# Nanobody mutations against a mixed greasy and acidic helix on UspA

The target is the universal stress protein UspA from Youngiibacter, and the binder is a nanobody. The site poses a chemical problem: along one helix and the loop after it, small, greasy and acidic side chains lie close together, with positive charge nearby. A binder has to satisfy all of these at once. Structures and outcomes alike are computed, not measured: each effect on binding is a call based on how a structure prediction model scores the interface.

Target sequence: MYKKILVATDGSDYSKRAFEVALEMAKRFQSELEILHVIQDYMKGESNVEVRITKEQVEAVSKEIMERTKGEADTGEISITTKTAFGYPASVIIEEANFGFDLVVMGTKGHGPWGGAIMGSVTQRVAGATVCPVLVVK

Starting nanobody sequence: QVQLQESGGGLVQAGGSLRLSCAASGTTYRIIFMGWYRQAPGKERELVAGINRNGRTNYADSVKSRFTISRDNAKNTVYLQMNSLKPEDTAVYYCAALINTPEANMYWGQGTQVTVSS

Folding the sequences together gives this model.
Amino acid sequence: MYKKILVATDGSDYSKRAFEVALEMAKRFQSELEILHVIQDYMKGESNVEVRITKEQVEAVSKEIMERTKGEADTGEISITTKTAFGYPASVIIEEANFGFDLVVMGTKGHGPWGGAIMGSVTQRVAGATVCPVLVVK
Amino acid sequence: QVQLQESGGGLVQAGGSLRLSCAASGTTYRIIFMGWYRQAPGKERELVAGINRNGRTNYADSVKSRFTISRDNAKNTVYLQMNSLKPEDTAVYYCAALINTPEANMYWGQGTQVTVSS
């Protein structure tokens, strides 16, 4: 059923928990998993704009975020790809979801221990705009 | 502000062809994704075909090899060539466009009916 799962991450604990849920689903459904990190620099990736971030800097940030997201989770034999993109996070996530993904998994930026979660603005915008199902993990 | 004008729907016999087009206007922001979605009665809206600004495409499995999406970035227009149409392709087809903004707005057309008679 869920053949390809997109997990959005910013390296936060919320994102790590979202990845862990997505990984468990991927194991059960034998899904491919893509971990997407968006660097919020809307100038990067636009034609006609000078890019100030070197490839080495991008690779370093990406490696650190991906390592934090995966943590020590046992990925087993799941096919996991990683992708770093630039732009407005919600826009990039919605765009990527349109390319063969059956589920988007995201963390929430809720009110800590008070129980009532308020979704972060990126999560709200993705859930409101994409046709792809969205699973929000607390 | 953003307006999507769809055209090309209609009634066609099974095995026939239709070409849908959708022109976007009312924005100076880049449109990073355009696509065609469809919704048949009692079913959820599904992506039929999508294309981003760089020409990357995606198709629903049910339409692969029969439908072709293309895009004219200069005109902010997307086209869907639909060949070998089947009765199960009958649906309202919606054009959609994703604008590159912090709000991540997805804009939708009014929809155009495609009916494939057996």

Numbering runs sequentially along each chain. On the target, Ala90, Ser91, Ile94, Glu95, Glu96 and Asn98 lie on the helix, Phe99 follows in a loop, and Lys83 sits on a nearby strand. The nanobody reaches them with its three binding loops, CDR1, CDR2 and CDR3, helped by a few framework residues. Each mutant is built on the running best, which at first is the starting nanobody.

1. Would Ile32 to Ala make the binder better? Ile32 is in CDR1, where its greasy side chain rests against the target's Ser91 and Glu95.
Result: Probably, yes; the mutant is predicted to bind better and becomes the running best. Ala32 only grazes the same two target residues. Nearby in CDR3, binder Asn100 gains a hydrogen bond to target Ser91, while the backbone of binder Thr101 loses one to it. These contacts alone do not explain the gain.

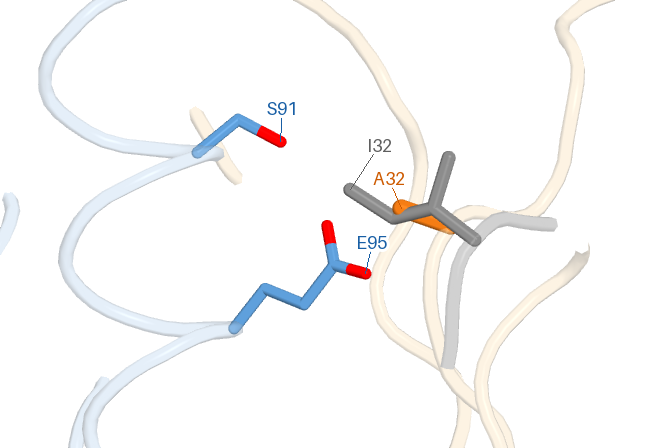
Ile32 to Ala beside target Ser91 and Glu95, with the old side chain gray, the new one orange and the target's residues blue. Dashes in these pictures mark polar contacts in a single prediction; the discussion ignores those that don't recur across predictions.

2. When you have a moment, I would like to know how the Ala104 to Leu mutant compares with the running best in its affinity for the target. Ala104 is in CDR3, and its small side chain sits against the target's Ala90 and Ser91.
Result: It is predicted to fall far short of the running best, which stays as it is. The model finds no dependable placement for Leu104. A likely reason is size: the larger side chain may not fit where alanine lies close to the helix.

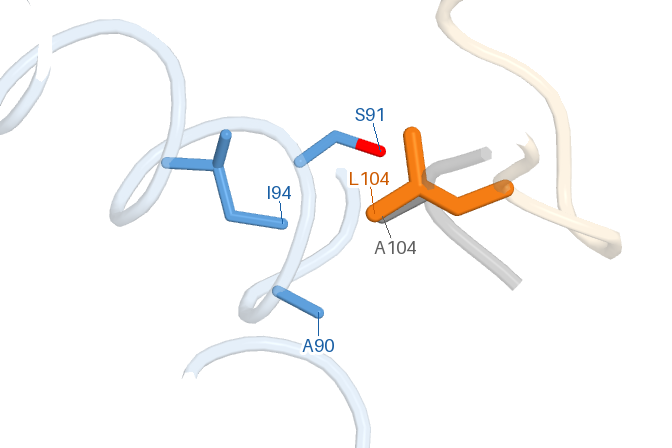
Ala104 to Leu near target Ala90, Ser91 and Ile94.

3. Could Asn52 to Asp cost the binder some of its grip on the target? Asn52, in CDR2, hydrogen-bonds to the target's Glu95 and also rests on its Phe99.
Result: Yes, the predicted grip loosens by a large margin, and the mutation is dropped. Asp52 has no reliable modelled position. The probable cause is charge: aspartate and target Glu95 are both negative, so a friendly contact is likely to turn into repulsion.

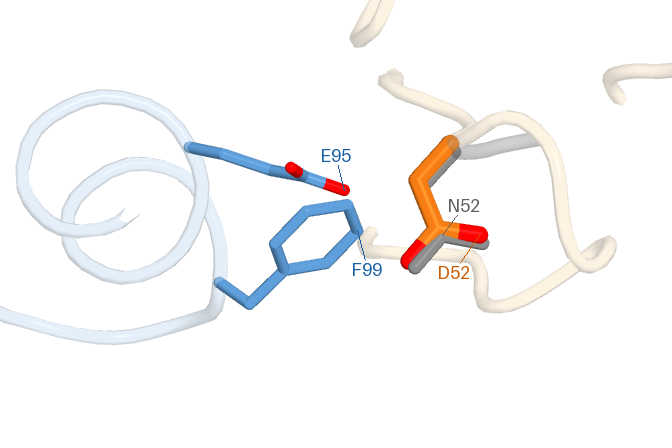
Asn52 to Asp near target Glu95 and Phe99.

4. Could you possibly give me your verdict on Phe33 to Tyr together with Asn52 to Ser: a help, a hindrance, or neither for binding the target? Phe33, in CDR1, lies against the target's Asn98 and Phe99. Asn52, in CDR2, hydrogen-bonds to target Glu95 and touches Phe99.
Result: A hindrance, and a large one by prediction; the running best is unchanged. Tyr33 keeps the contacts of Phe33, but Ser52 keeps only the one with target Phe99. The lost hydrogen bond to Glu95 may contribute, though the pair does not show which mutation does the damage.

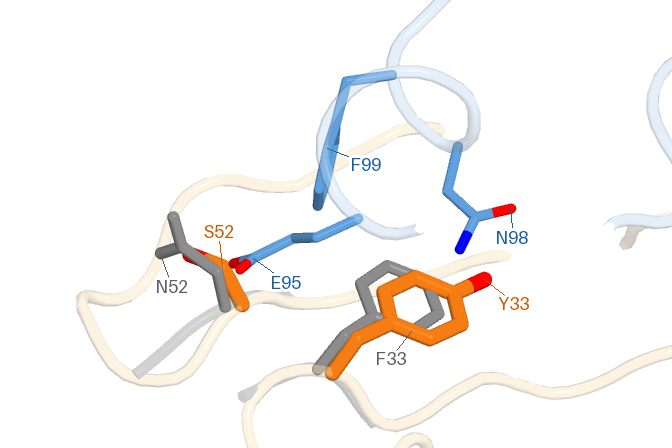
Phe33 to Tyr and Asn52 to Ser near target Glu95, Asn98 and Phe99.

5. Sort Ala32 to His plus Asn58 to Gln into one of three bins: stronger binder, weaker binder, or no change. Ala32, in CDR1, just grazes target Ser91 and Glu95. Asn58, in CDR2, hydrogen-bonds to the backbone of target Asn98 and rests on Phe99.
Result: Weaker binder, by a wide predicted margin, so neither mutation is kept. Neither new side chain can be placed with any certainty. Both are larger than the ones they replace, which may be part of the trouble, but the blame cannot be divided between them.

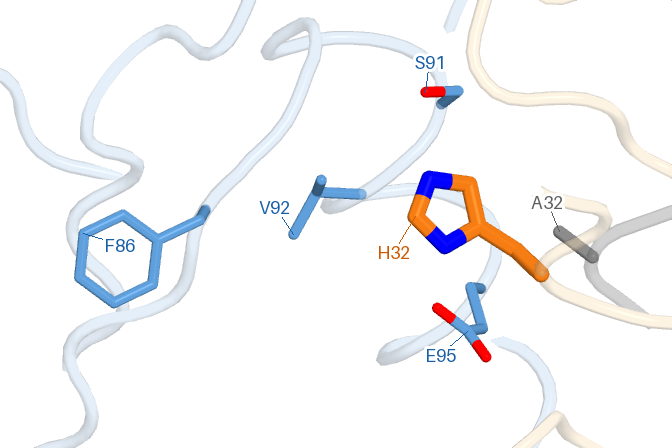
Ala32 to His near target Phe86, Ser91, Val92 and Glu95.

6. What is the net effect on binding when the running best is altered to give the Asn58 to Thr, Met106 to Gln mutant? Asn58, in CDR2, hydrogen-bonds to the backbone of target Asn98 and rests on Phe99. Met106, in CDR3, has only slight contact with target Ile94, Asn98 and Ala129.
Result: A net gain in predicted binding, and this double mutant becomes the running best. Thr58 keeps both of the contacts Asn58 made, and Gln106 grazes only Ala129. Elsewhere, binder Phe33 now also reaches target Glu95 and binder Leu47 reaches Asn98, while three hydrogen bonds disappear, from binder Tyr37, Asn100 and Pro102. With gains and losses mixed, the contacts do not settle the cause or say which mutation matters.

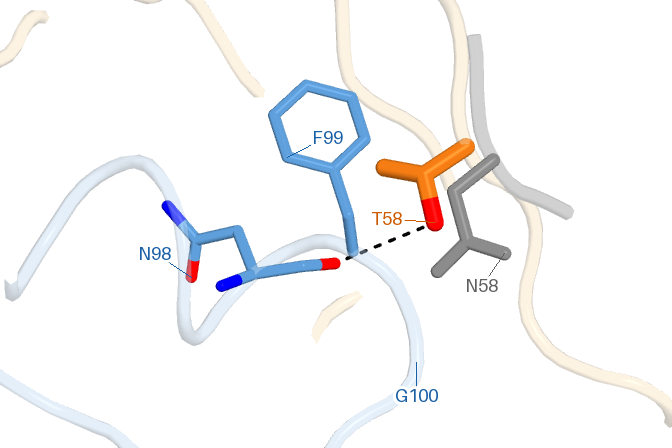
Asn58 to Thr near target Asn98, Phe99 and Gly100.

7. Would Arg56 to Glu, Thr58 to Phe and Asn100 to Thr, made together, make the binder better? Arg56, in CDR2, forms a salt bridge with target Glu96 and lies along Phe99, though target Lys83, also positive, is close. Thr58, also in CDR2, hydrogen-bonds to the backbone of target Asn98 and touches Phe99. Asn100, in CDR3, skims target Tyr88 and Ser91.
Result: Probably not; it looks far worse, and the running best stands. None of the three new residues settles into a trustworthy position. Glu56 would set negative charge against target Glu96, a plausible source of harm, but the trio cannot be untangled.

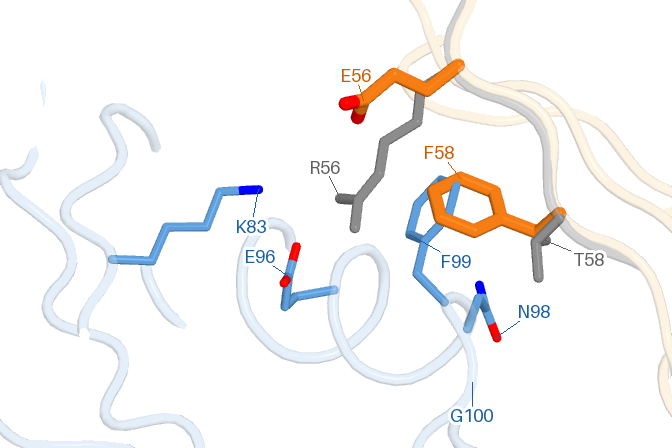
Thr58 to Phe and Arg56 to Glu, laid onto the earlier design's pose, near target Lys83, Glu96, Asn98, Phe99 and Gly100.

8. When you have a moment, I would like to know how the Phe33 to Leu, Thr101 to Trp mutant compares with the running best in its affinity for the target. Phe33, in CDR1, lies against target Glu95, Asn98 and Phe99. Thr101, in CDR3, lightly touches Tyr88 and Ser91.
Result: By prediction it falls far short, and it is set aside. The modelled positions of both new residues are too uncertain to read. Leu33 gives up an aromatic ring and Trp101 adds a great deal of bulk; either could hurt, and nothing here separates them.

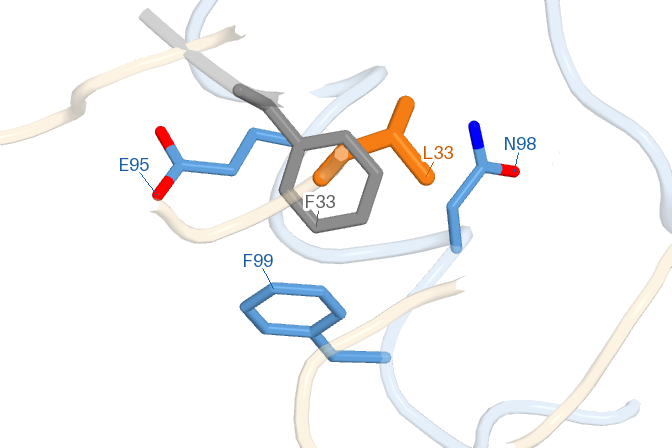
Phe33 to Leu near target Glu95, Asn98 and Phe99.

9. Could Ala32 to Ile, Ile99 to Glu and Thr101 to Ser together cost the binder some of its grip on the target? Ala32, in CDR1, grazes target Ser91 and Glu95. In CDR3, the backbone of Ile99 hydrogen-bonds to target Ser91, and Thr101 lightly touches Tyr88 and Ser91.
Result: No, the predicted grip tightens, and the triple mutant becomes the running best. Ile32 again rests on target Ser91 and Glu95. Glu99 keeps the backbone hydrogen bond to Ser91, and Ser101 adds another from its own backbone. Binder Asn100 also gains a hydrogen bond to the backbone of target Tyr88, and binder Leu47 reaches Val131. The added contacts fit the gain, but it belongs to the set, not to any one mutation.

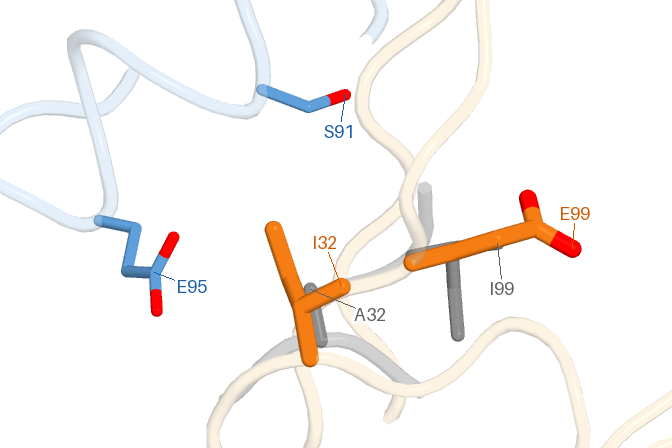
Ala32 to Ile and Ile99 to Glu near target Ser91 and Glu95.

10. Could you possibly give me your verdict on Leu98 to Ser: a help, a hindrance, or neither for binding the target? Leu98 is in CDR3, where it lies against target Ile94 and the side of Glu95.
Result: A hindrance, by prediction, and the running best is kept. Ser98 makes no lasting contact with the target, although binder Tyr37 now reaches Val131. The likely reason is lost greasy contact: serine is small and polar, a poor partner for Ile94.

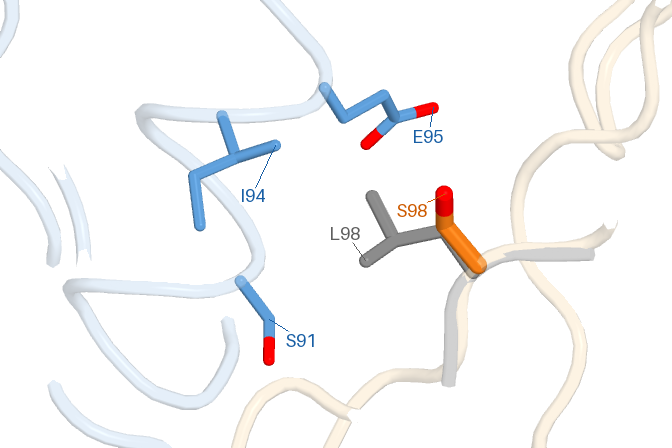
Leu98 to Ser near target Ser91, Ile94 and Glu95.

11. Sort Arg56 to Gln, Leu98 to Asn and Ala104 to Tyr, taken together, into one of three bins: stronger binder, weaker binder, or no change. Arg56, in CDR2, pairs with target Glu96 and lies on Phe99, with target Lys4 and Lys83 nearby. In CDR3, Leu98 covers target Ile94 and Glu95, and Ala104 sits on Ala90 and Ser91.
Result: Weaker binder, by a large predicted margin; the mutant is not carried forward. No new side chain has a position worth trusting. The set removes a positive charge, a greasy contact and a small residue at once, so any of these losses could be responsible.

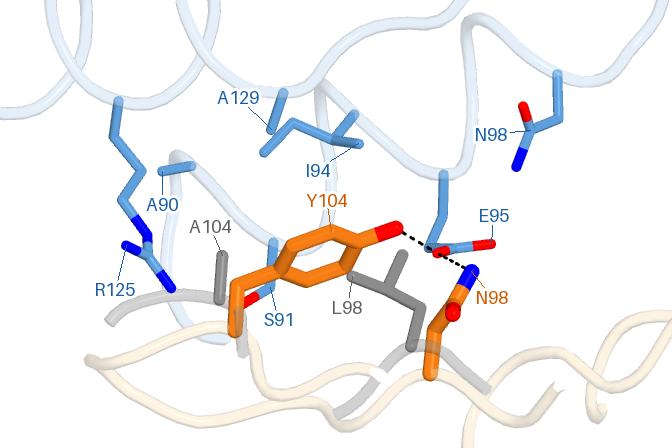
Ala104 to Tyr and Leu98 to Asn near target Ala90, Ser91, Ile94, Glu95, Asn98, Arg125 and Ala129.

12. What is the net effect on binding when the running best is altered to give the Ile32 to His, Asn52 to Val mutant? Ile32, in CDR1, rests on target Ser91 and Glu95. Asn52, in CDR2, hydrogen-bonds to Glu95 and touches Phe99.
Result: A large net loss in predicted binding, so the running best remains. His32 hydrogen-bonds to target Glu95, while Val52 touches Glu95 and Phe99 without a hydrogen bond. Binder Asn100 also loses its hydrogen bond to the backbone of Tyr88. Valine's side chain cannot hydrogen-bond, which may matter beside Glu95, but the two mutations are not tested apart.

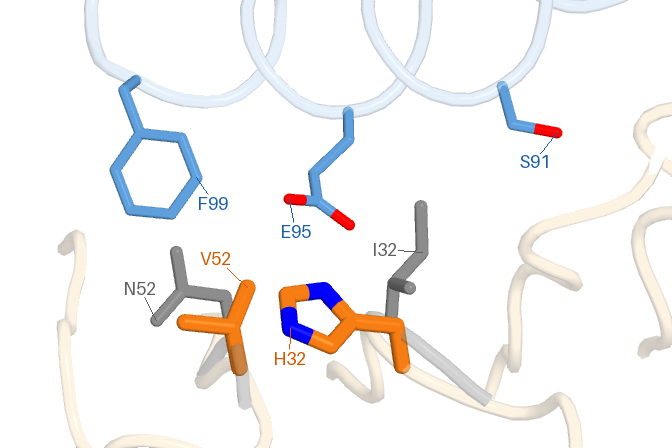
Asn52 to Val and Ile32 to His near target Ser91, Glu95 and Phe99.

13. Would Leu98 to Lys with Ala104 to Pro make the binder better? Both positions are in CDR3: Leu98 lies on target Ile94 and Glu95, and Ala104 on Ala90 and Ser91.
Result: Probably not; it looks far worse, and neither mutation is kept. The model cannot place either new residue securely. Lys98 could in principle pair with Glu95, but it puts a charge beside greasy Ile94, and Pro104 may stiffen the loop. The shares of blame are unknown.

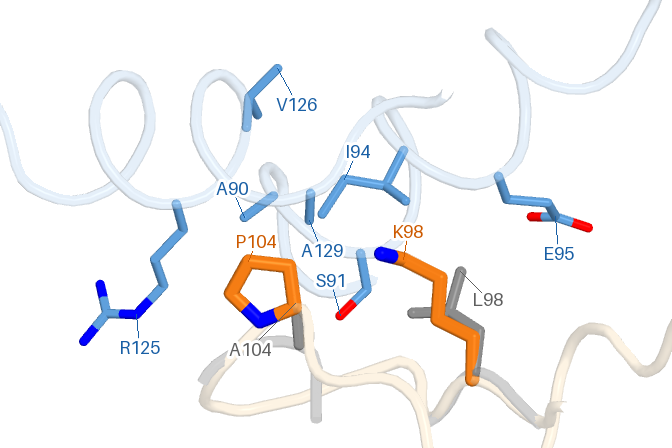
Leu98 to Lys and Ala104 to Pro, laid onto the earlier design's pose, near target Ala90, Ser91, Ile94, Glu95, Arg125, Val126 and Ala129.

14. When you have a moment, I would like to know how the Ile32 to Arg mutant compares with the running best in its affinity for the target. Ile32, in CDR1, rests on target Ser91 and Glu95.
Result: It is predicted to match the running best closely, so the running best is left as it is. Arg32 forms a salt bridge with target Glu95, hydrogen-bonds to the backbone of Phe86 and touches Ser91 and Val92. The new polar contacts may simply offset the greasy contact given up.

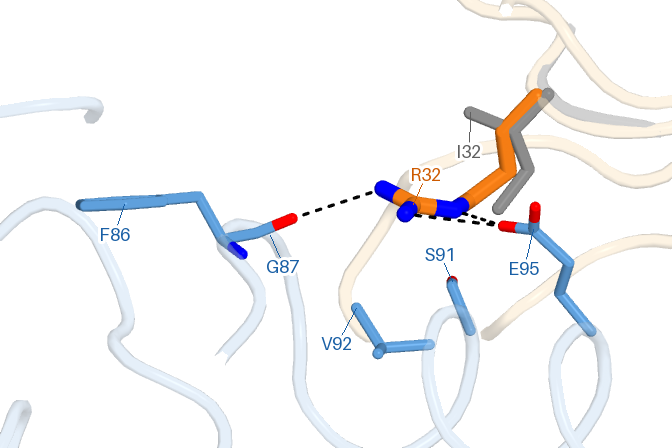
Ile32 to Arg near target Phe86, Gly87, Ser91, Val92 and Glu95.

15. Could Asn52 to Phe and Arg56 to Lys together cost the binder some of its grip on the target? Both sit in CDR2. Asn52 hydrogen-bonds to target Glu95 and touches Phe99; Arg56 pairs with Glu96 and lies on Phe99, near Lys4 and Lys83.
Result: Yes, the predicted grip loosens greatly, and the pair is rejected. Neither side chain has a dependable modelled position. Lys56 keeps the positive charge, but Phe52 has no side chain able to hydrogen-bond to Glu95, so that loss is a reasonable suspect, not a proven one.

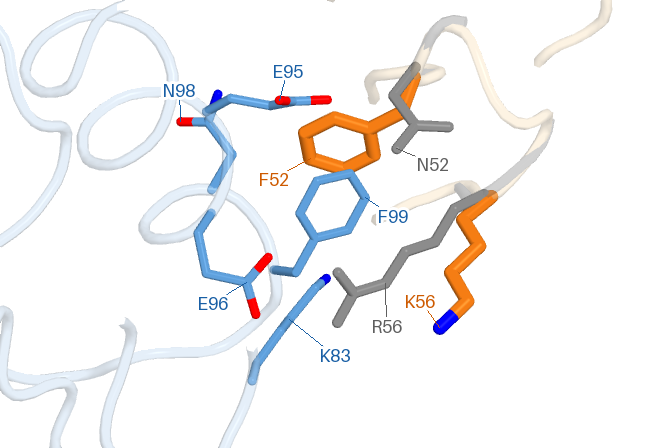
Arg56 to Lys and Asn52 to Phe, laid onto the earlier design's pose, near target Lys83, Glu95, Glu96, Asn98 and Phe99.

The overall best is the mutant from trial 9. It differs from the starting nanobody by Asn58 to Thr, Ile99 to Glu, Thr101 to Ser and Met106 to Gln, with Ile back at position 32, and it is predicted to bind far better than the start.

Final nanobody sequence: QVQLQESGGGLVQAGGSLRLSCAASGTTYRIIFMGWYRQAPGKERELVAGINRNGRTTYADSVKSRFTISRDNAKNTVYLQMNSLKPEDTAVYYCAALENSPEANQYWGQGTQVTVSS

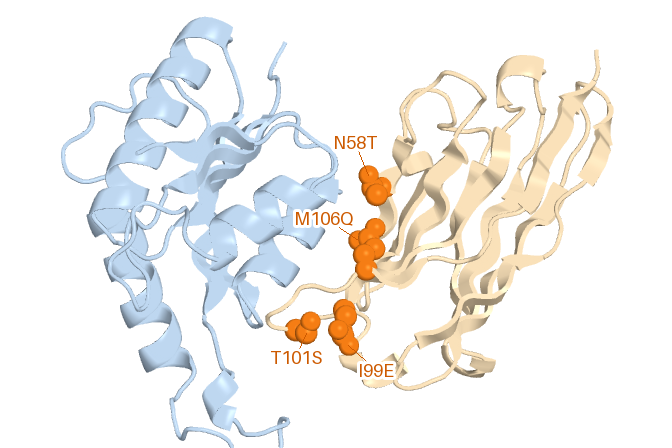
The whole final complex, with the target pale blue, the binder pale orange and the side chains that differ from the start shown as orange spheres.

What does this target want from a binder? The predictions favor asparagine at binder position 52, hydrogen-bonded to target Glu95; aspartate alone fails there, and serine, valine and phenylalanine fail in company. They favor a small residue at 104, against target Ala90 and Ser91: leucine alone does badly, and tyrosine and proline do badly in combinations. They favor a greasy residue at 98, over target Ile94, since serine alone weakens the prediction.

Other lessons are less certain. Arg56 pairs with target Glu96, and every mutant that replaces it looks far worse, but always alongside other mutations. The same holds for Phe33 against target Asn98 and Phe99. At 58, threonine appears in a winning pair and keeps the hydrogen bond to the backbone of Asn98, while the larger glutamine and phenylalanine appear only in losing sets. Position 32 is more tolerant: alanine, isoleucine and arginine all appear in designs that hold up, though histidine does not. The backbones of CDR3 residues 99 and 101 hydrogen-bond to target Ser91, so their side chains may have some freedom, but Trp101 appears in a losing pair. Above all, the predictions favor avoiding negative charge beside target Glu95, and bulk where the binder lies close to the helix.